Biochemist: Our target is the ribosomal silencing factor RsfS from Chloroflexota, possibly one domain of it: MSKEVNQTELKDRDLEELARFAAEIVSDSFASDILLLNISNKSAFTDFMIILTVDSSRQMSAVAEDLEIEMKSKGINKFRKEGAANSGWVVVDFGDIVVHLFGKDEREYYALDDIWSGAQQLLRIQ

The starting design is a nanobody: QVQLVESGGGLVQVGGSLRLSCVVSGSISDLYVIGWYRQAPGKRREMVADITSRGRTRYAGSVKGRFTISRDNAKKTSYLQMNNVKPEDTGVYYCRLVIFSVYWGQGTQVTVSS

Here is the predicted structure of the unmutated complex.
């Protein structure tokens, strides 16, 4: 019931506009090197991916929390968060939009930018 | 849907060797990050090793030089070769896959005995 209601709300919205909103949230929370990708033609499981960099575990926690709060205000009440802030890689999975938060070293190591280099880049914020 | 099945755990003597396997199934691309984590009794789950789609590897300091992670993309399988095992290597070993999101296996027990 609640899952179908959330899916209907997402269908009634422009998912791209929601993904751009999420990118603005993390930018306003002082994340850097923000990349918004449309991966809908590369994945059957999710449509948009945001990849961003933070400078500390404290900032990672703060950005993730701001994102969770603001997405909830848009009616996105269900998500999964994976990883610890001190690991340098946290994933916040809203279903159709997935956000990857990295420390600088971890972003270079895991290189998701390169993995998804064929996807459409909708937004890049330094 | 994505599934991860670990195998190869069991009892191993101190100084011995063991090879764990993680088979990934489901409709997924070959572009993913796969890792091994472990949880000892009374401790938090910790990273052991991971391997990127390009074959770059990273290891926890406690296992560097003793463990080797590898992958066989044709078989959608990751391996963790554990050499010169120590009692502190005892725990449940979990496979972790990151592609667009994060997936975990159910774990395989490794017990190091003297």
């Amino acid at each position: 019931m609640s899952k179908e209601v959330n899916q209907t709300e997402l269908k009634d919205r422009d998912l791209e506009e929601l993904a751009r909103f999420a990118a603005e949230i993390v930018s306003d929370s002082f994340a850097s090197d923000i990349l918004l990708l449309n991966i809908s033609n590369k994945s059957a499981f999710t449509d948009f991916m945001i990849i961003l960099t933070v400078d500390s575990s404290r900032q990672m926690s703060a950005v993730a929390e701001d994102l969770e709060i603001e997405m909830k205000s848009k009616g996105i009440n269900k998500f999964r968060k994976e990883g610890a802030a001190n690991s340098g890689w946290v994933v916040v999975d809203f279903g159709d939009i997935v956000v990857h938060l990295f420390g600088k070293d971890e972003r270079e190591y895991y290189a998701l930018d390169d993995i998804w280099s064929g996807a459409q880049q909708l937004l890049r914020i330094q | 849907q994505v599934q991860l099945v670990e195998s190869g755990g069991g009892l191993v003597q101190v100084g011995g060797s063991l090879r764990l396997s993680c088979v990934v199934s489901g409709s997924i691309s070959d572009l993913y990050v796969i890792g091994w984590y472990r949880q000892a009794p009374g401790k938090r789950r910790e990273m052991v090793a991971d391997i990127t789609s390009r074959g770059r590897t990273r290891y926890a300091g406690s296992v560097k030089g003793r463990f080797t992670i590898s992958r066989d993309n044709a078989k959608k399988t990751s391996y963790l070769q554990m050499n010169n095992v120590k009692p502190e290597d005892t725990g449940v070993y979990y496979c972790r896959l990151v592609i667009f999101s994060v997936y975990w296996g159910q774990g395989t027990q490794v017990t190091v005995s003297s």

How does it sit on the target?

Structural biologist: The structures and binding outcomes we discuss are all computed, and none is measured. Numbering runs sequentially along each chain, without an antibody scheme. The binder's CDR2 gathers around target Tyr109 and Tyr110 and forms a salt bridge to Asp114. Binder Val33 in CDR1 and Val98 in CDR3 lean on target Trp89. Further along, CDR3 hydrogen-bonds to target Arg80, Asp93 and His100, while framework Trp104 bonds to target Glu82.

Biochemist: With that as our template, what do the binder substitutions Val33Asp and Arg54Tyr do?

Structural biologist: Val33 rests against target Trp89 and Tyr110, and Arg54 in CDR2 supplies the salt bridge to Asp114. Predicted binding is far weaker, and the mutant has no reliable placement. Burying a carboxylate among aromatic rings and losing a charge pair could both contribute.

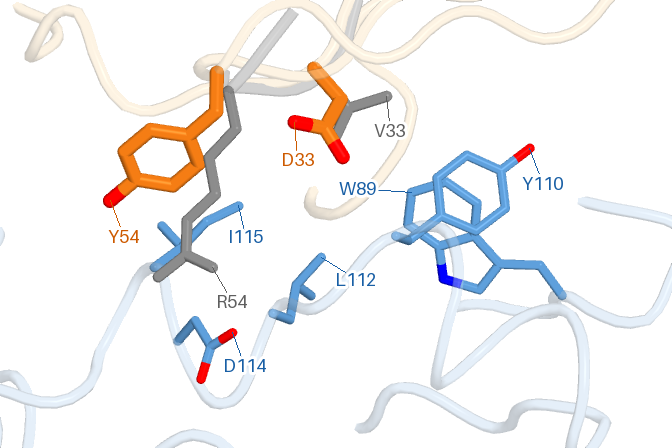
Val33Asp and Arg54Tyr laid onto the template's pose near target Trp89, Tyr110 and Asp114, with old side chains gray, new ones orange and target residues blue. Only one of the repeated predictions is pictured each time, with dashes for its possible hydrogen bonds; the text follows the consensus of the predictions, so the two can differ.

Biochemist: What about Ser53Gly with Ser101Gln?

Structural biologist: Ser53 in CDR2 grazes target Ile115, and Ser101 in CDR3 hydrogen-bonds to target Asp93. Predicted binding is about the same. Gly53 makes no lasting contact, and Gln101 loses the bond, only brushing its neighbors. New packing of binder Gln1 on target Phe45 and binder Ile99 on target Trp116 may compensate. The template stays.

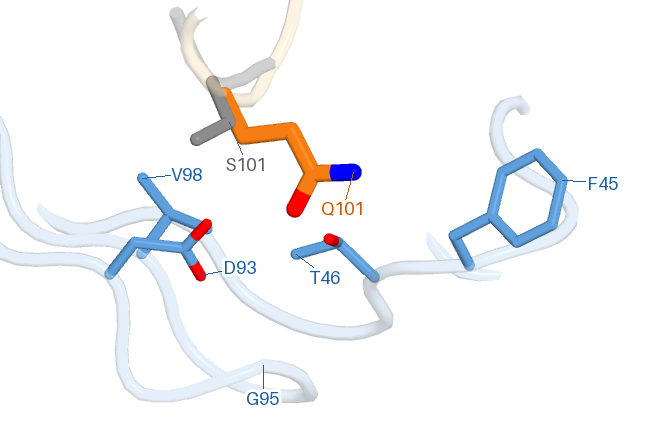
Ser101Gln near target Phe45, Thr46, Asp93 and Val98.

Biochemist: And Phe100Tyr with Ser101Lys?

Structural biologist: Phe100 in CDR3 lies against target Phe45 and Thr46, its backbone bonded to target His100, while Ser101 bonds to Asp93. This pair is computed to be roughly neutral and isn't kept. Tyr100 retains the backbone bond and meets target Ile39, Ser43, Thr46 and Trp116. Lys101 trades the Asp93 bond for contact with target Val98, so gains and losses may cancel.

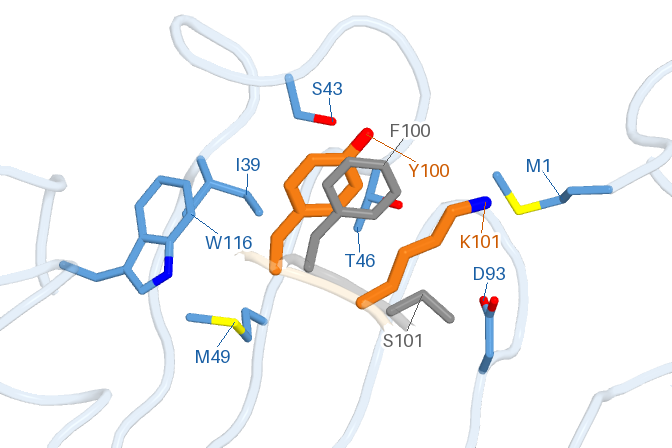
Phe100Tyr and Ser101Lys with target Ile39, Ser43, Thr46, Asp93 and Trp116.

Biochemist: How do Ser27Gly and Thr57Pro fare?

Structural biologist: Ser27 in CDR1 skims target Phe45, and Thr57 in CDR2 skims Tyr109. The mutant is a poorer predicted binder, with an uncertain pose. Such light contacts explain little, but glycine could loosen one loop, or proline distort the other.

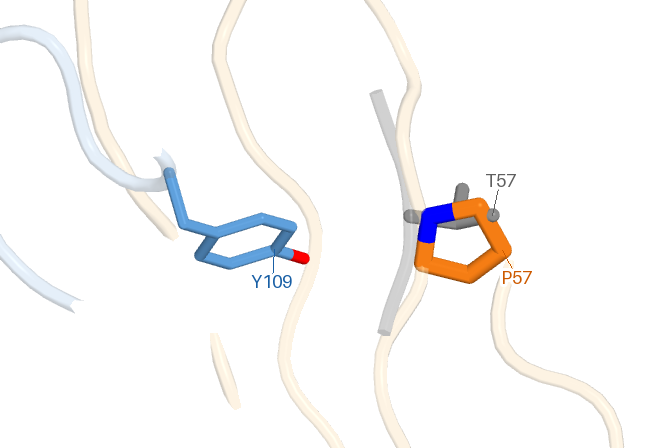
Thr57Pro beside target Tyr109.

Biochemist: What happens with Asp50Ser alone?

Structural biologist: Asp50 in CDR2 nestles against target Tyr109 and Tyr110 and hydrogen-bonds to both. The substitution is computed to be strongly unfavorable, and no dependable pose emerges. Serine, shorter and uncharged, probably cannot engage both tyrosines as a carboxylate does.

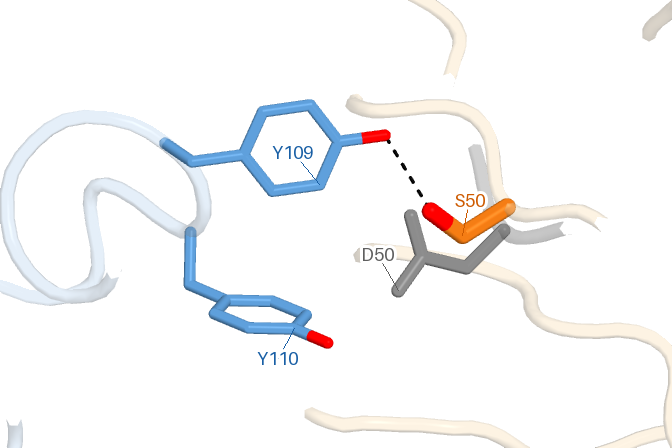
Asp50Ser with target Tyr109 and Tyr110.

Biochemist: And Arg96His?

Structural biologist: Arg96, at the start of CDR3, has only glancing contact with target Trp89. Predicted binding is weaker, and the placement becomes doubtful. That contact hardly accounts for it; perhaps arginine supports the loop's shape or complements nearby acidic residues.

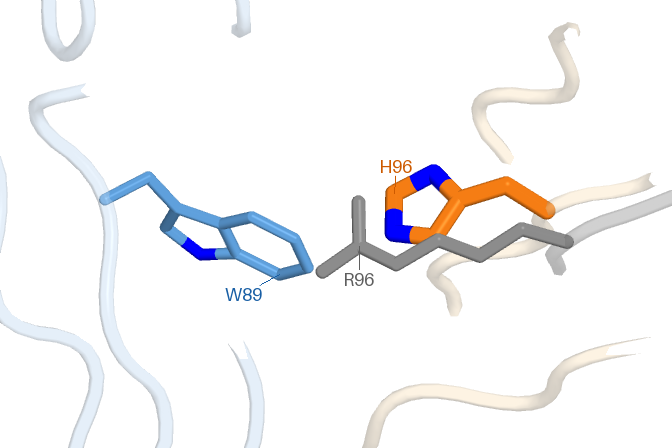
Arg96His beside target Trp89.

Biochemist: What does Asp50Tyr give?

Structural biologist: It replaces the same carboxylate that links target Tyr109 and Tyr110. This mutant is a far poorer predicted binder and cannot be placed with confidence. The ring may crowd the site, but since small serine also does badly, the likelier shared cause is losing aspartate's hydrogen bonds.

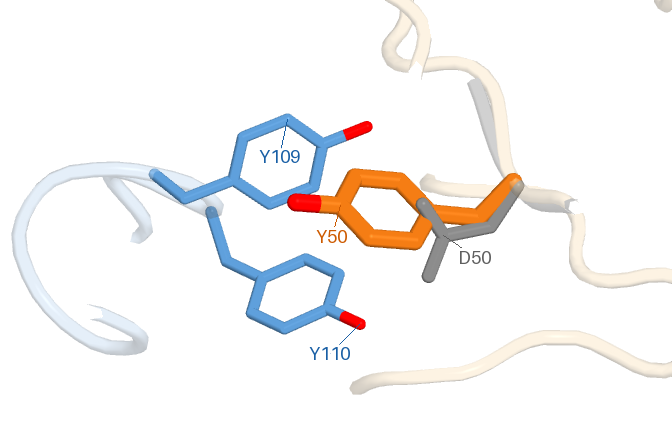
Asp50Tyr laid onto the template's pose, with target Tyr109 and Tyr110.

Biochemist: How about Ser101Asn?

Structural biologist: Serine's partner here is target Asp93, through a hydrogen bond. The change is computed to be unfavorable. Asn101 still bonds to Asp93 and also presses against it, so the contacts don't explain the loss.

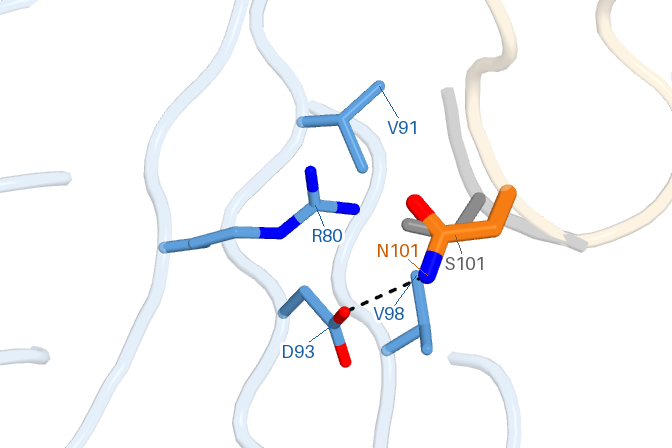
Ser101Asn among target Arg80, Val91, Asp93 and Val98.

Biochemist: And Thr52Ser together with Ser53Asn?

Structural biologist: In CDR2, Thr52 sits against target Tyr109, while Ser53 just reaches Ile115. Predicted binding weakens, leaving no trustworthy pose. Losing threonine's methyl group may loosen the fit at the tyrosine, though the asparagine could also be responsible.

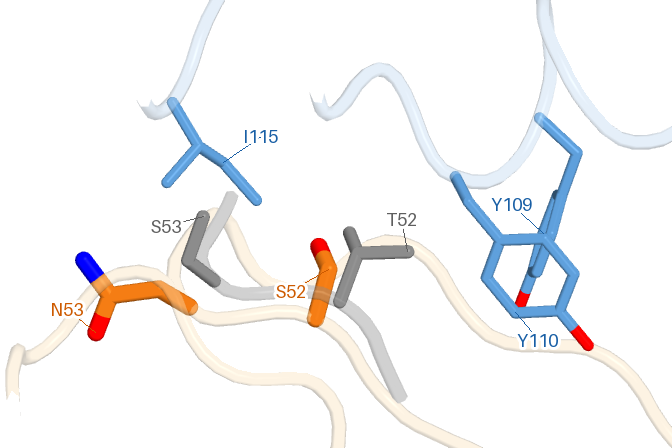
Thr52Ser and Ser53Asn laid onto the template's pose, with target Tyr109, Tyr110 and Ile115.

Biochemist: What comes of Val33Ile with Arg54Lys?

Structural biologist: Val33 contacts target Trp89 and Tyr110, and Arg54 lies along Asp114, pairing with its charge. The mutant is a better predicted binder and becomes the template. Ile33 keeps both aromatic contacts and adds target Ile115, while Lys54 preserves the salt bridge with less packing. The extra carbon at position 33 plausibly fills a hydrophobic space, but neither substitution is tested alone.

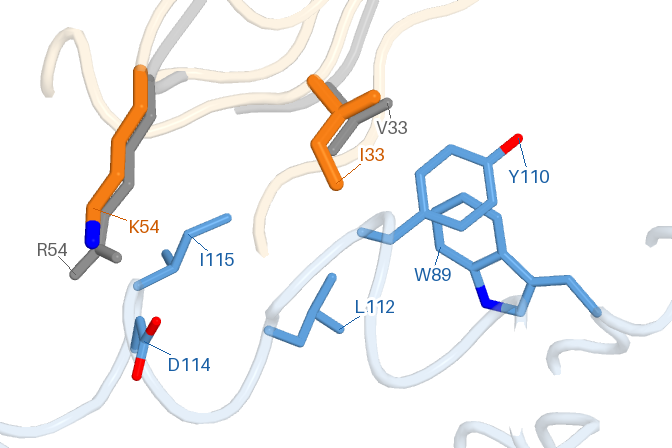
Val33Ile and Arg54Lys with target Trp89, Tyr110, Asp114 and Ile115.

Biochemist: On that template, what does Ser101Thr do?

Structural biologist: Ser101 still hydrogen-bonds to target Asp93. Predicted binding is stronger with threonine, so it is carried forward. Thr101 holds that bond, adds one to target Arg80 and packs against target Val98. It probably suits this mixed patch by keeping a hydroxyl at serine's reach while offering a methyl group to the valine.

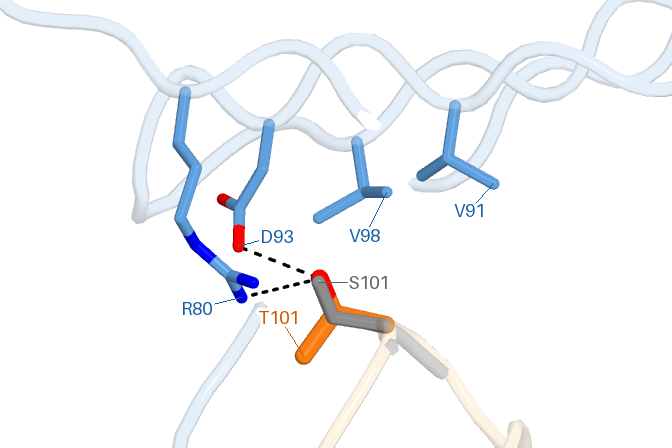
Ser101Thr among target Arg80, Val91, Asp93 and Val98.

Biochemist: And Leu31Val?

Structural biologist: Leu31 in CDR1 lightly touches target Ile115. The substitution is computed to be unfavorable. Val31 actually makes firmer contact with Ile115, so the cause isn't evident at the interface. Branching close to the backbone might disturb the loop.

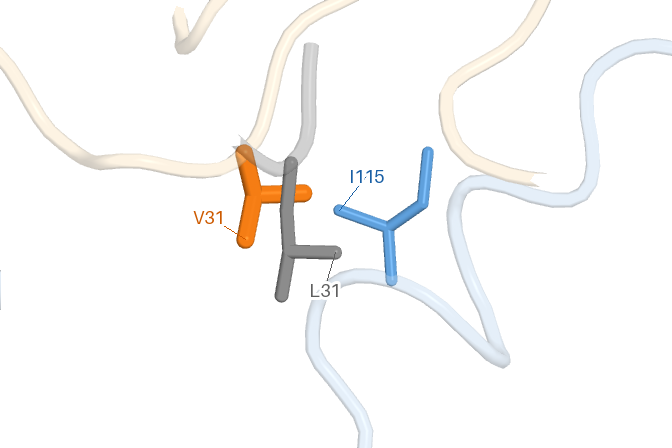
Leu31Val beside target Ile115.

Biochemist: What about Ser53Thr?

Structural biologist: In the current template, Ser53 rests on target Ile115. Predicted binding is essentially unchanged, and serine stays. Thr53 makes the same contact, suggesting that its methyl group finds little more to do.

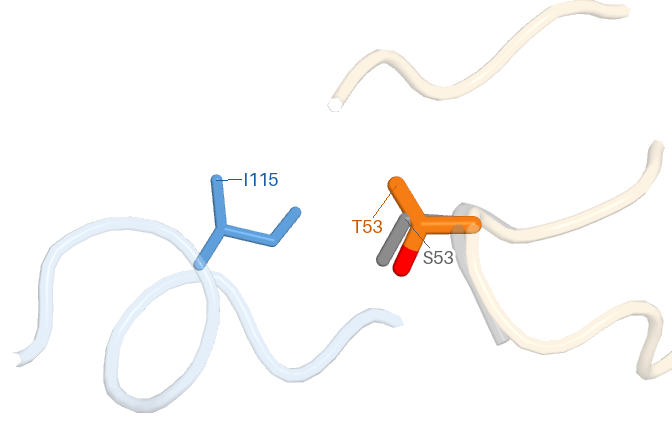
Ser53Thr beside target Ile115.

Biochemist: How does Phe100Gly with Tyr103Leu turn out?

Structural biologist: Phe100 now contacts target Phe45, Thr46 and Trp116, alongside its backbone bond to His100. Tyr103, also in CDR3, grazes Phe45. The result is a poorer predicted binder. Gly100 keeps only the backbone bond, while binder Leu103, Val2 and Ile99 settle against target Phe45. Glycine may cost something by adding flexibility and offering no replacement side-chain interaction, but its effect can't be separated from leucine's.

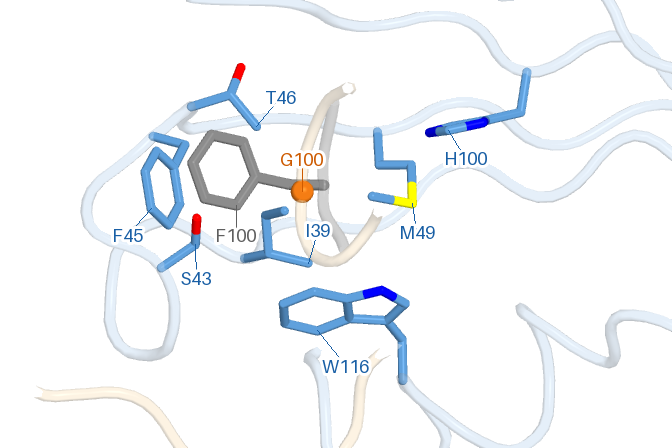
Phe100Gly with target Phe45, Thr46, His100 and Trp116.

Biochemist: And Val102Pro?

Structural biologist: Val102 in CDR3 lies against target Glu82 and Val91, and its backbone hydrogen-bonds to Arg80. Here predicted binding is weaker. Pro102 retains the packing but loses the bond, possibly because proline lacks an amide hydrogen and constrains the backbone. Binder Ser53 also leaves target Ile115. A new salt bridge from binder Arg96 to target Glu82, and extra packing by binder Ile99 and Phe100, apparently don't compensate.

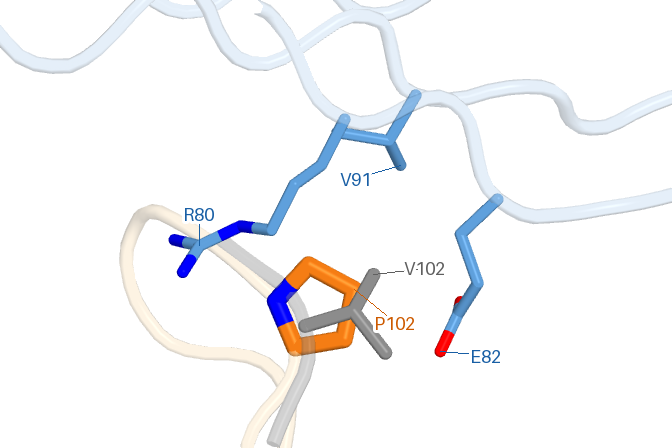
Val102Pro with target Arg80, Glu82 and Val91.

Biochemist: What does Thr101Glu do?

Structural biologist: Thr101 bonds to target Arg80 and Asp93 and touches target Val98. Glutamate is computed to be highly unfavorable. It makes only faint contacts, losing both bonds, and binder Val102 loses its backbone bond to Arg80, although binder Phe100 gains contact with target Ile39 and Ser43. Repulsion from Asp93 probably displaces this stretch, since similarly sized but neutral glutamine is tolerated in an earlier pair.

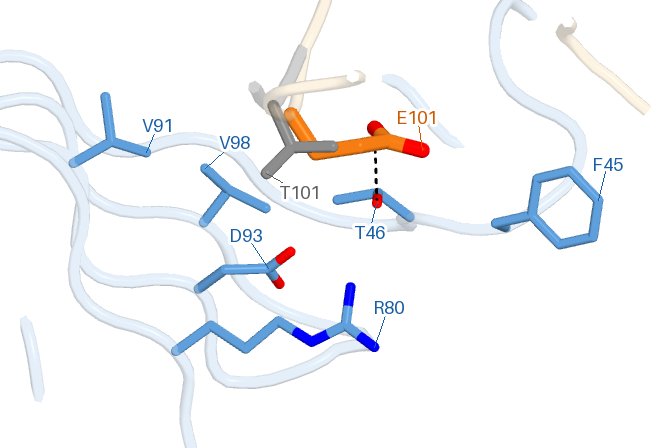
Thr101Glu near target Phe45, Thr46, Arg80, Asp93 and Val98.

Biochemist: And Phe100Asp?

Structural biologist: The phenylalanine ring lies against target Phe45, Thr46 and Trp116, with the backbone bonded to target His100. The substitution is computed to be favorable and joins the template. Asp100 gives up the ring's packing, keeps the backbone bond and hydrogen-bonds to target Ser43. Elsewhere, binder Arg58 gains a hydrogen bond to target Tyr110. These polar interactions seem to outweigh the lost packing.

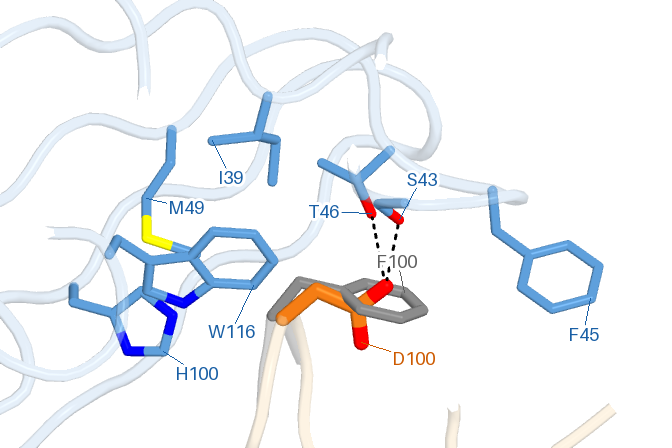
Phe100Asp with target Ser43, Phe45, Thr46, His100 and Trp116.

Biochemist: Which design comes out best overall?

Structural biologist: The one carrying Val33Ile, Arg54Lys, Phe100Asp and Ser101Thr. It is a far better predicted binder than the start, with a confidently modelled interface. Its sequence is: QVQLVESGGGLVQVGGSLRLSCVVSGSISDLYIIGWYRQAPGKRREMVADITSKGRTRYAGSVKGRFTISRDNAKKTSYLQMNNVKPEDTGVYYCRLVIDTVYWGQGTQVTVSS

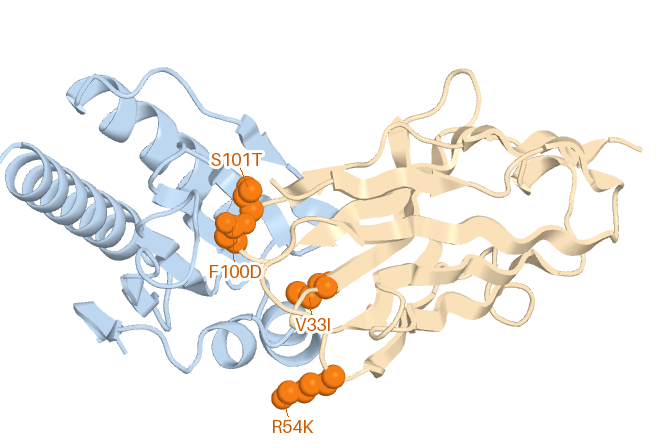
The whole final complex, with the target pale blue, the binder pale orange and side chains that differ from the start as orange spheres.

Biochemist: So what does this target want from a binder?

Structural biologist: The predictions favor a close hold on target Tyr109 and Tyr110, with binder Asp50 hydrogen-bonding to both and Thr52, Arg56 and Arg58 gathered around them. Next to that, they favor a hydrophobic side chain at binder position 33, against target Trp89, Tyr110 and Ile115, and a positive charge at 54, facing target Asp114. Isoleucine and lysine do best there, judged only as a pair.

In CDR3, they favor backbone bonds from binder positions 100 and 102 to target His100 and Arg80. Position 100 needs no aromatic ring, and aspartate reaching target Ser43 is preferred. Position 101 does best with threonine, which serves target Arg80, Asp93 and Val98 together.

Above all, the predictions argue against replacing binder Asp50, putting glutamate at 101, or combining aspartate at 33 with tyrosine at 54. They also disfavor proline at 102 and asparagine at 101. Even lightly engaged binder residues such as Leu31 and Arg96 deserve caution, because changing them can weaken predicted binding.